Q: How does a helical binder hold a site that mixes hydrophobic side chains with hydroxyls, charges and exposed backbone? The target is the energy-coupling factor transporter ATP-binding protein EcfA2 from Methanocorpusculaceae.

Target: MRIVLDAARFAAGSFSLSADAVFSAGPHLISGRIGSGKSTLASALAGLSRPNSGKVVLDGCASPVLLMQFPEYQVTGATLSAEAASWGVLGTEPVFSLLDAKTGGRDPFSLSRGELKRLMLACVFAGDPDVLVLDEPYASLDPEAKGVLTGLIEDRRGITVVFSHETEFAPRNAVKWRIKDGGLVRE

Starting binder, 91 residues: QEKLEEIFEKSFKELRREFRKLLKNYKNKNWKKIAKRTYEKVLKKFKKEAKKVIDDSDDDDIEELLDIVEEYKLILKIRYLQFLRRLEKLN

Co-folded model of the target and the binder:
């Protein structure tokens, strides 16, 4: 399985990016100043959008998943249990220690931003997708939760693409990429 | 800029409300068609209302406002496409 950017060009508003790259199995870390174009690149890597020219090919990949930077944009369920169940999360399995029998009836929008982030992280990891794109997943996490997240990323077999400037908790085996001068460069 | 955020929030809440109904009834064999029509309706309304804000704005703000509109359109699209993927897995 791999994601191939073949002479891919992205433009949205003032954002412009050209990329030739191959993302193989394992963790990848993308850093650099992307501005409004981060969502464009992230969605393309998850197979949710097309480049303006060239190709993005998800070769041998099934069920790509994107964690959006703002987790409230992905919530549909009326309760924590309903949301988690729709992602296949088992009700008693406390990934990031948020979902239990006493909290399952709560409205997801009663959660803090950090609590909602932890719920959505549990949800997007639950299906073990071939491609997992994580947009700023470390933001709003304390150091213990960051460590747990890094462990989960490192344990995946599929392609994991992380958009972040994190250094201390960054996955140690990640292939590193940088957005620089309107291009995507391997470091 | 605050005006665009209000328009987006209205559009996003409408989309979430309708998708919540579909999630409760995901075995309805027309769910995919309903989701597409809902997304297209919401996107069309968002674009129309956003254009009014752009047309009423100062020249100095136009580039930033257009970037914000493109971001919001992308968020709506991502929301819709990921919802389709989720419902397909439930069926």

A: It needs close packing, plus partners for the polar groups it buries. Every structure and binding outcome here is computed, not measured.

Q: The opening round mutates the binder with F12Y, I78L and R85N. F12 rests on target Y73, I78 on target S43, L66 and M68, and R85 hydrogen-bonds to the target backbone at A46, G47 and P64. Where is the variant predicted to stand against the start?

A: Far behind. Y12 adds backbone bonds, but L78 trades target L66 for L48, and N85, probably too short, loses arginine's bonds. The start remains the working design.

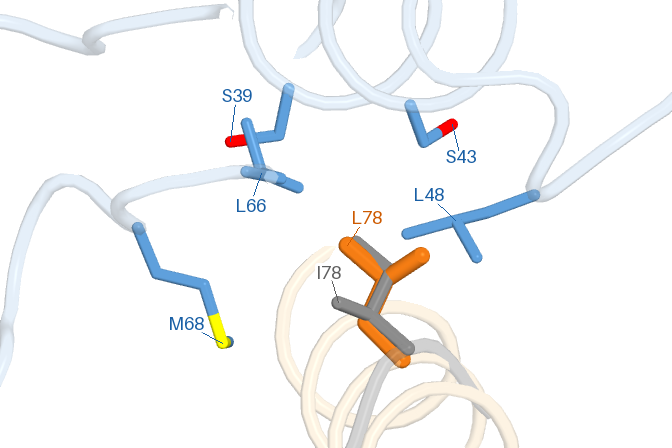
I78L near target L48, L66 and M68, with the old side chain gray, the new orange and target residues blue. Here and below, any dashes link polar atoms that lie close in one sampled model; a bond that most other predictions lack is treated as absent in the text.

Q: With E70I and R79M, is predicted binding preserved? E70 grazes target G13, while R79 hydrogen-bonds to target Y73, V75 and T76.

A: Preserved and improved, so both mutations enter the working design. I70 packs against target A12 and M79 against target Y73. Nonpolar contact may suit these spots better than charges that are costly to strip of water.

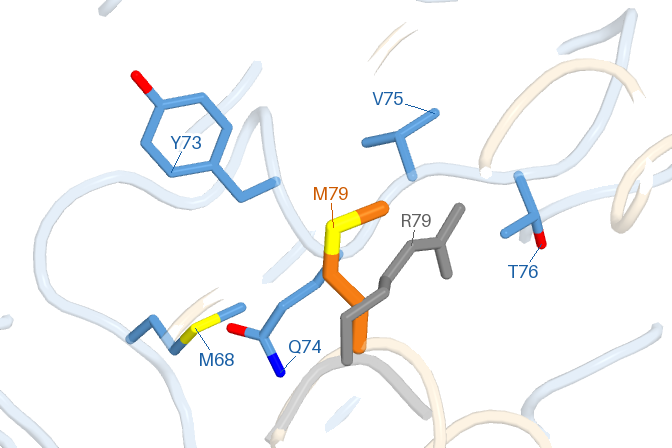
R79M with target Y73, V75 and T76.

Q: R16 leans on target F109, and L74 on target S39 and T40. Do R16K and L74A leave predicted binding intact?

A: No, they impair it. K16 keeps that contact and bonds to target E72's backbone, but A74 hardly reaches target S39. The missing leucine bulk may be the cost.

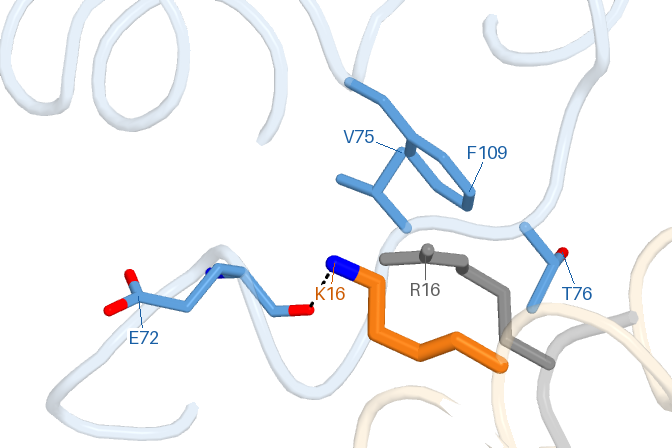
R16K with target E72 and F109.

Q: Assume E71Q and Q82S. E71 hydrogen-bonds to target S39; Q82 bonds to target L66's backbone and packs there and on L48. Is binding predicted to drop?

A: Yes. Q71 bonds to target S36's backbone instead, and S82 seems too short to reach target L66. Either change could be responsible.

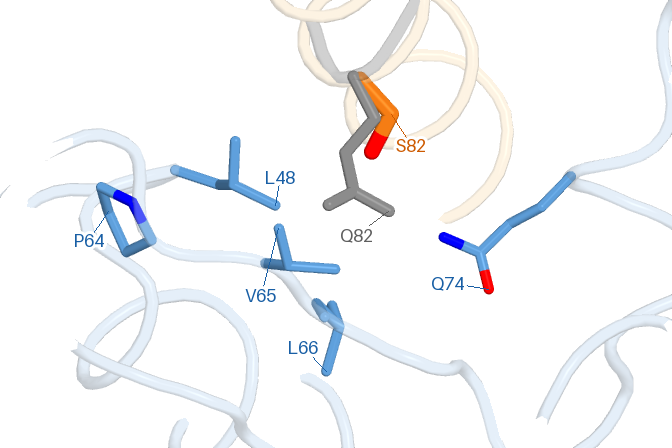
Q82S with target L48, L66 and Q74.

Q: Next come R16K and F83A, where R16 touches target F109 and F83 touches target T76. How does predicted binding compare with the working design?

A: It falls far behind. K16 still meets target F109, but A83 has no steady contact, and binder M79 leaves target Y73. The phenylalanine ring may support neighbouring packing, though lysine could share the blame.

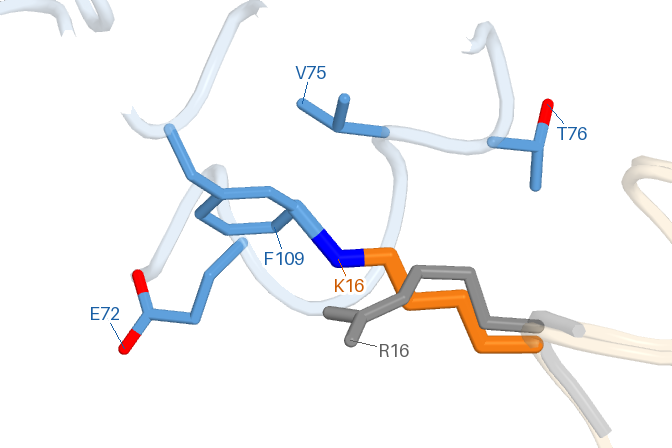
R16K with target T76 and F109.

Q: Is predicted binding preserved with R16F and I78M? R16 lies against target F109, and I78 among target S43, L48, L66 and M68.

A: No, it is sharply reduced. F16 adds packing on target V75 and T76, but M78 loses both target leucines. Flexible methionine may fill this hollow less well than branched isoleucine.

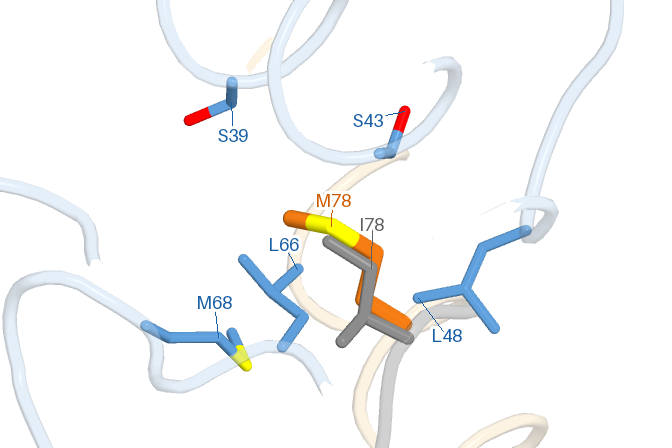
I78M with target S43, L48, L66 and M68.

Q: I78V alters that same contact, alongside R86V. R86 forms a salt bridge with target E83 and hydrogen bonds to target Q74, T76 and S86. Does modelled binding stay intact?

A: No, it is badly impaired. V78 loses target S43 and L66, and V86 merely packs on target T76. All three replacements for I78 give up target L66, suggesting that shape matters, though none comes alone.

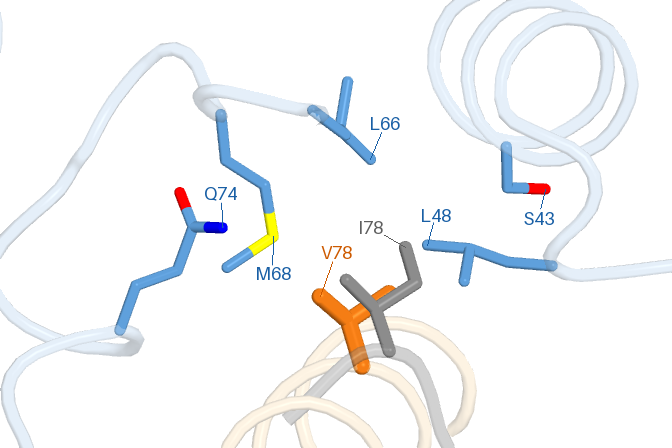
I78V with target L48, L66, M68 and Q74.

Q: Suppose E71Q, R85Y and L90V are introduced. E71 bonds to target S39, R85 to three target backbone sites, and L90 touches target S86. Is a drop predicted?

A: Yes, a large one. Q71 again shifts to target S36, and V90 keeps its contact. Y85 packs on target S63 and V65 but, like asparagine, makes none of arginine's bonds, a likely cost.

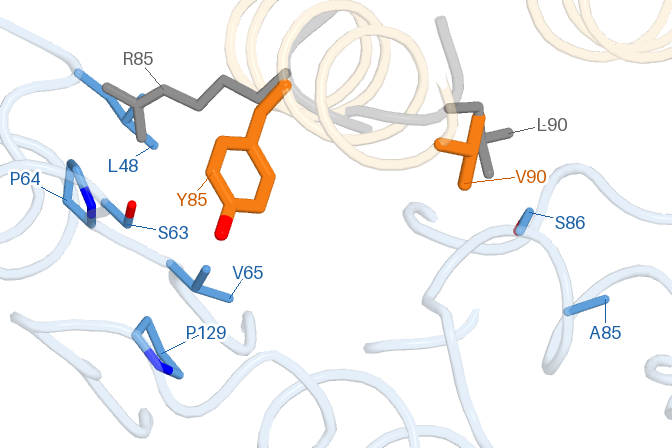
R85Y and L90V with target S63, V65 and S86.

Q: E63 rests on target S14, and L90 on target S86. Where do predictions place E63I with L90Y?

A: Behind the working design. Y90 gains backbone bonds to target W87 and G88, while I63 has no stable partner. Perhaps the polar target serine suits glutamate better.

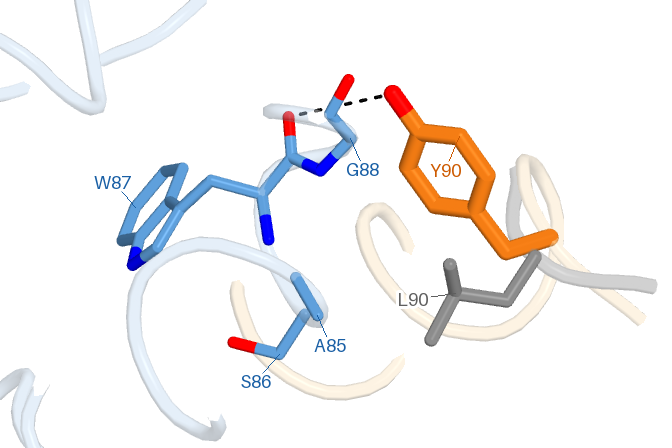
L90Y with target S86, W87 and G88.

Q: Does predicted binding survive F8Y, R20M and E71M? F8 touches target Y73, R20 bonds to the target backbone at T76 and G77, and E71 bonds to target S39.

A: It is reduced. Y8 keeps its contact, M20 packs along target T76 to A78, and M71 only brushes target S36. Neither methionine replaces the lost hydrogen bonds, which plausibly explains the decline.

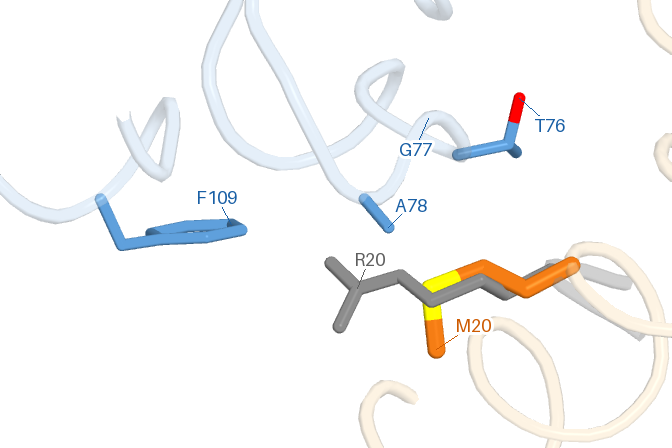
R20M with target T76, G77 and A78.

Q: F12 packs on target E72 and Y73, R20 bonds to target T76 and G77, and L23 touches target T76 and S86. Do F12Y, R20E and L23F leave computed binding intact?

A: No, they weaken it. Y12 packs on target Y73 and F109, E20 bonds to target A78's backbone, and F23 retains only target S86. Releasing target T76 probably hurts.

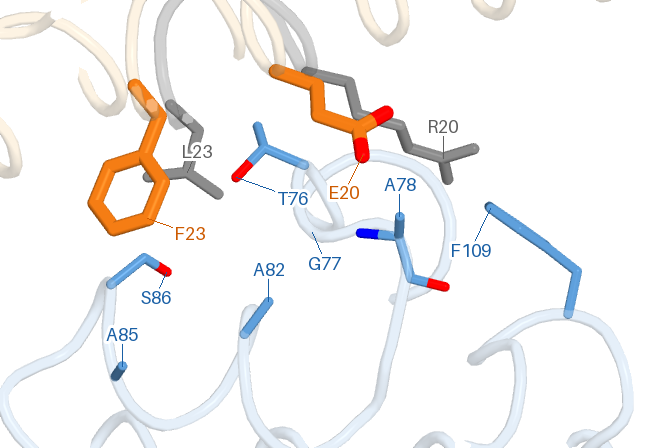
R20E and L23F with target T76, A78 and S86.

Q: Assume F12A and L23H, with F12 still on target E72 and Y73, and L23 on target T76 and S86. Is binding predicted to drop?

A: No, it is predicted to rise, and both carry forward. A12 still touches target Y73. H23 hydrogen-bonds to target T76's side chain and the backbone there and at G77, while binder R20 gains a salt bridge with target D107. Histidine seems to satisfy this polar loop as leucine cannot, though alanine may contribute.

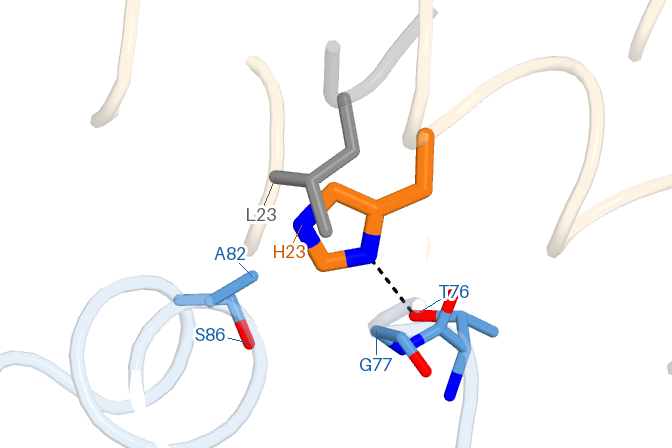
L23H with target T76, G77 and S86.

Q: R20 and H23 now hold that loop, and K24 touches target A78. Where are R20H, H23D and K24R expected to leave the design?

A: Far behind. H20 bonds to the loop backbone but lacks the salt bridge, D23 only packs on target T76, and R24 skims target A78. Losing both the charge pair and H23's bonds is the probable cause.

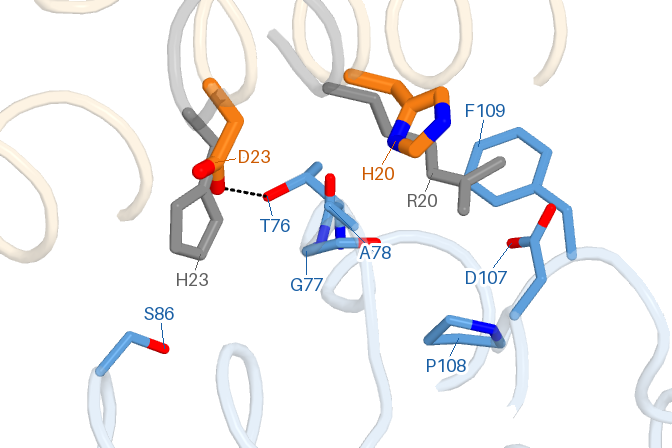
R20H and H23D with target T76, G77 and D107.

Q: F8 and E9 only graze target Y73. Is predicted binding preserved with F8Q and E9P?

A: Yes, essentially, and the working design stays unchanged. Q8 makes no lasting contact, and P9 remains marginal. Proline usually disrupts helices, but this spot near the chain's start seems tolerant.

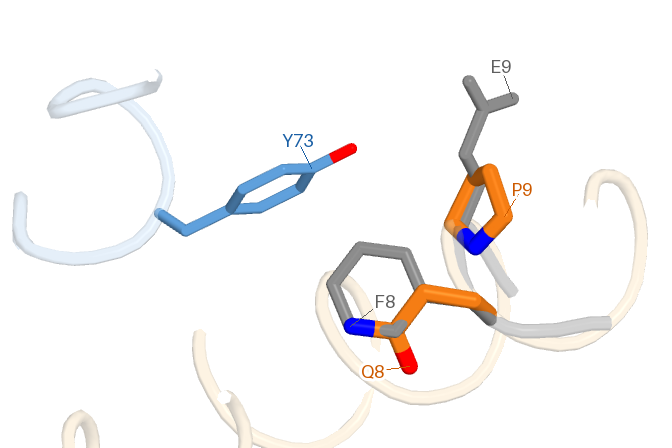
F8Q and E9P with target Y73.

Q: I70 packs on target A12; Q82 bonds to target L66's backbone and touches target W87. Do I70F and Q82F leave predicted binding intact?

A: No, they impair it. F70 just brushes target G13. F82 packs on target L48, V65 and W87 but, like serine, forfeits the backbone bond, which extra packing may not repay.

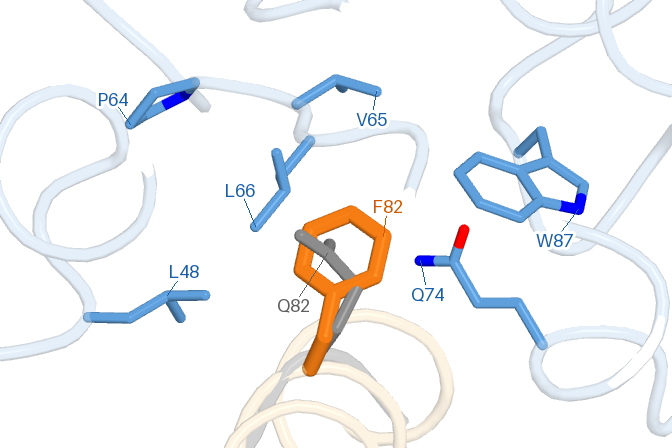
Q82F with target L48, V65, L66 and W87.

Q: Suppose E9Q and K13R are made, where both old residues scarcely reach target Y73. Is a drop predicted?

A: No, binding is predicted to stay level, and neither is kept. Both new side chains remain peripheral, presumably with little to gain or lose.

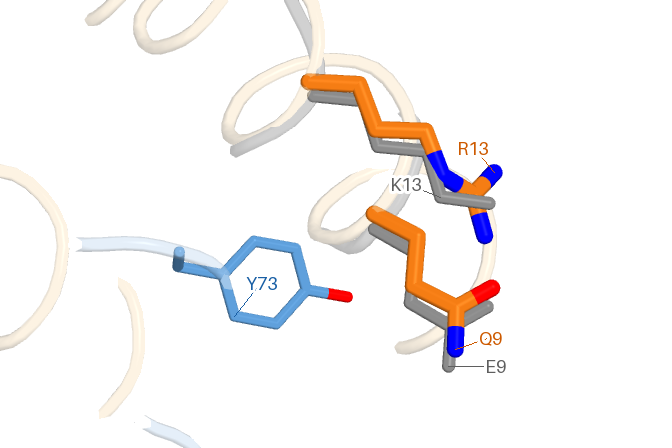
E9Q and K13R with target Y73.

Q: R20 pairs with target D107 and R86 with target E83, and both make hydrogen bonds too. How does R20I with R86I compare in the predictions?

A: It is far behind the working design. I20 packs on target T76 and F109, and I86 on target W87, but both salt bridges and the hydrogen bonds vanish. Hydrophobic contact appears a poor substitute here.

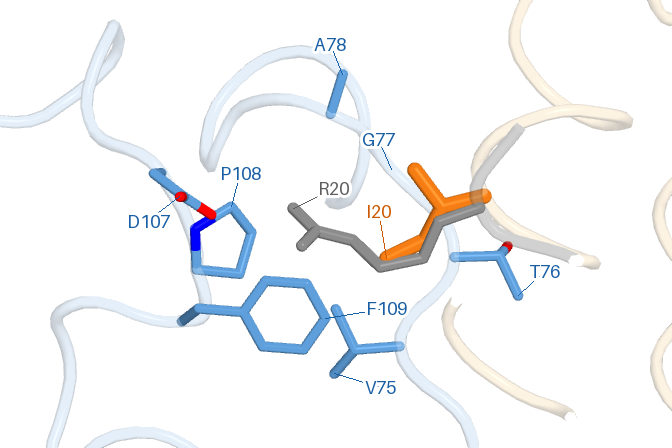
R20I with target T76, D107 and F109.

Q: Is predicted binding preserved with I75L, R86K and K89N? I75 grazes target S39 and M68, R86 anchors the network around target E83, and K89 bonds to target S63.

A: Preserved and improved, so all three are kept. L75 packs on target M68, and N89 bonds to target S86's backbone. K86 retains the salt bridge and the bonds to target Q74 and T76, suggesting that a long, positive side chain is what counts. No single mutation can claim the gain.

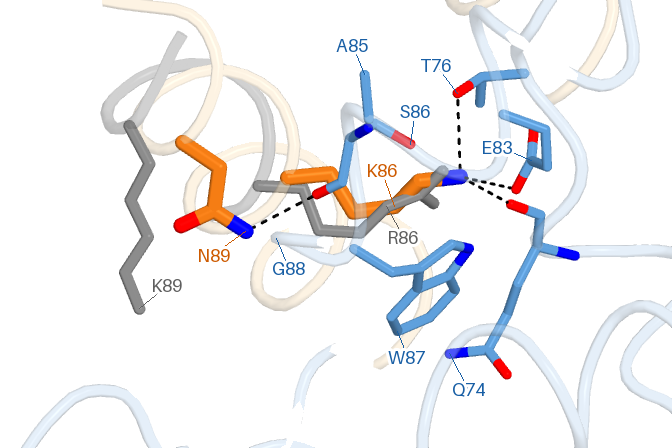
R86K and K89N with target Q74, T76, E83 and S86.

Q: Which design is best overall?

A: That one, predicted to bind far better than the start, with a confidently modelled interface. It carries F12A, L23H, E70I, I75L, R79M, R86K and K89N.

Final binder: QEKLEEIFEKSAKELRREFRKLHKNYKNKNWKKIAKRTYEKVLKKFKKEAKKVIDDSDDDDIEELLDIVIEYKLLLKIMYLQFLRKLENLN

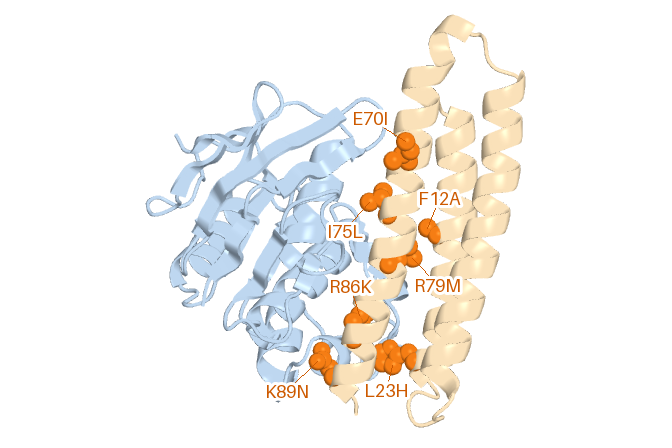
The final complex, with the target pale blue, the binder pale orange and side chains that differ from the start as orange spheres.

Q: What does this target want from a binder?

A: The predictions favor a nonpolar strip on the binder's third helix: I70, L74, L75, I78, M79 and F83, facing target A12, T40, L48, L66, M68, Y73 and T76. Around it they favor polar binder residues with the right reach: E71 for target S39, Q82 and R85 for exposed backbone, and lysine or arginine at 86 for target E83. On the binder's first helix, they favor R16 against target F109, R20 paired with target D107, and H23 bonding to the loop at target T76 and G77.

Binder positions 8, 9 and 13 look permissive, and alanine suffices at 12. Since the mutations come in groups, each preference is an inference, but the predictions argue against shrinking L74 or F83, reshaping I78, or trading the polar anchors at binder positions 20, 82, 85 and 86 for hydrophobic bulk.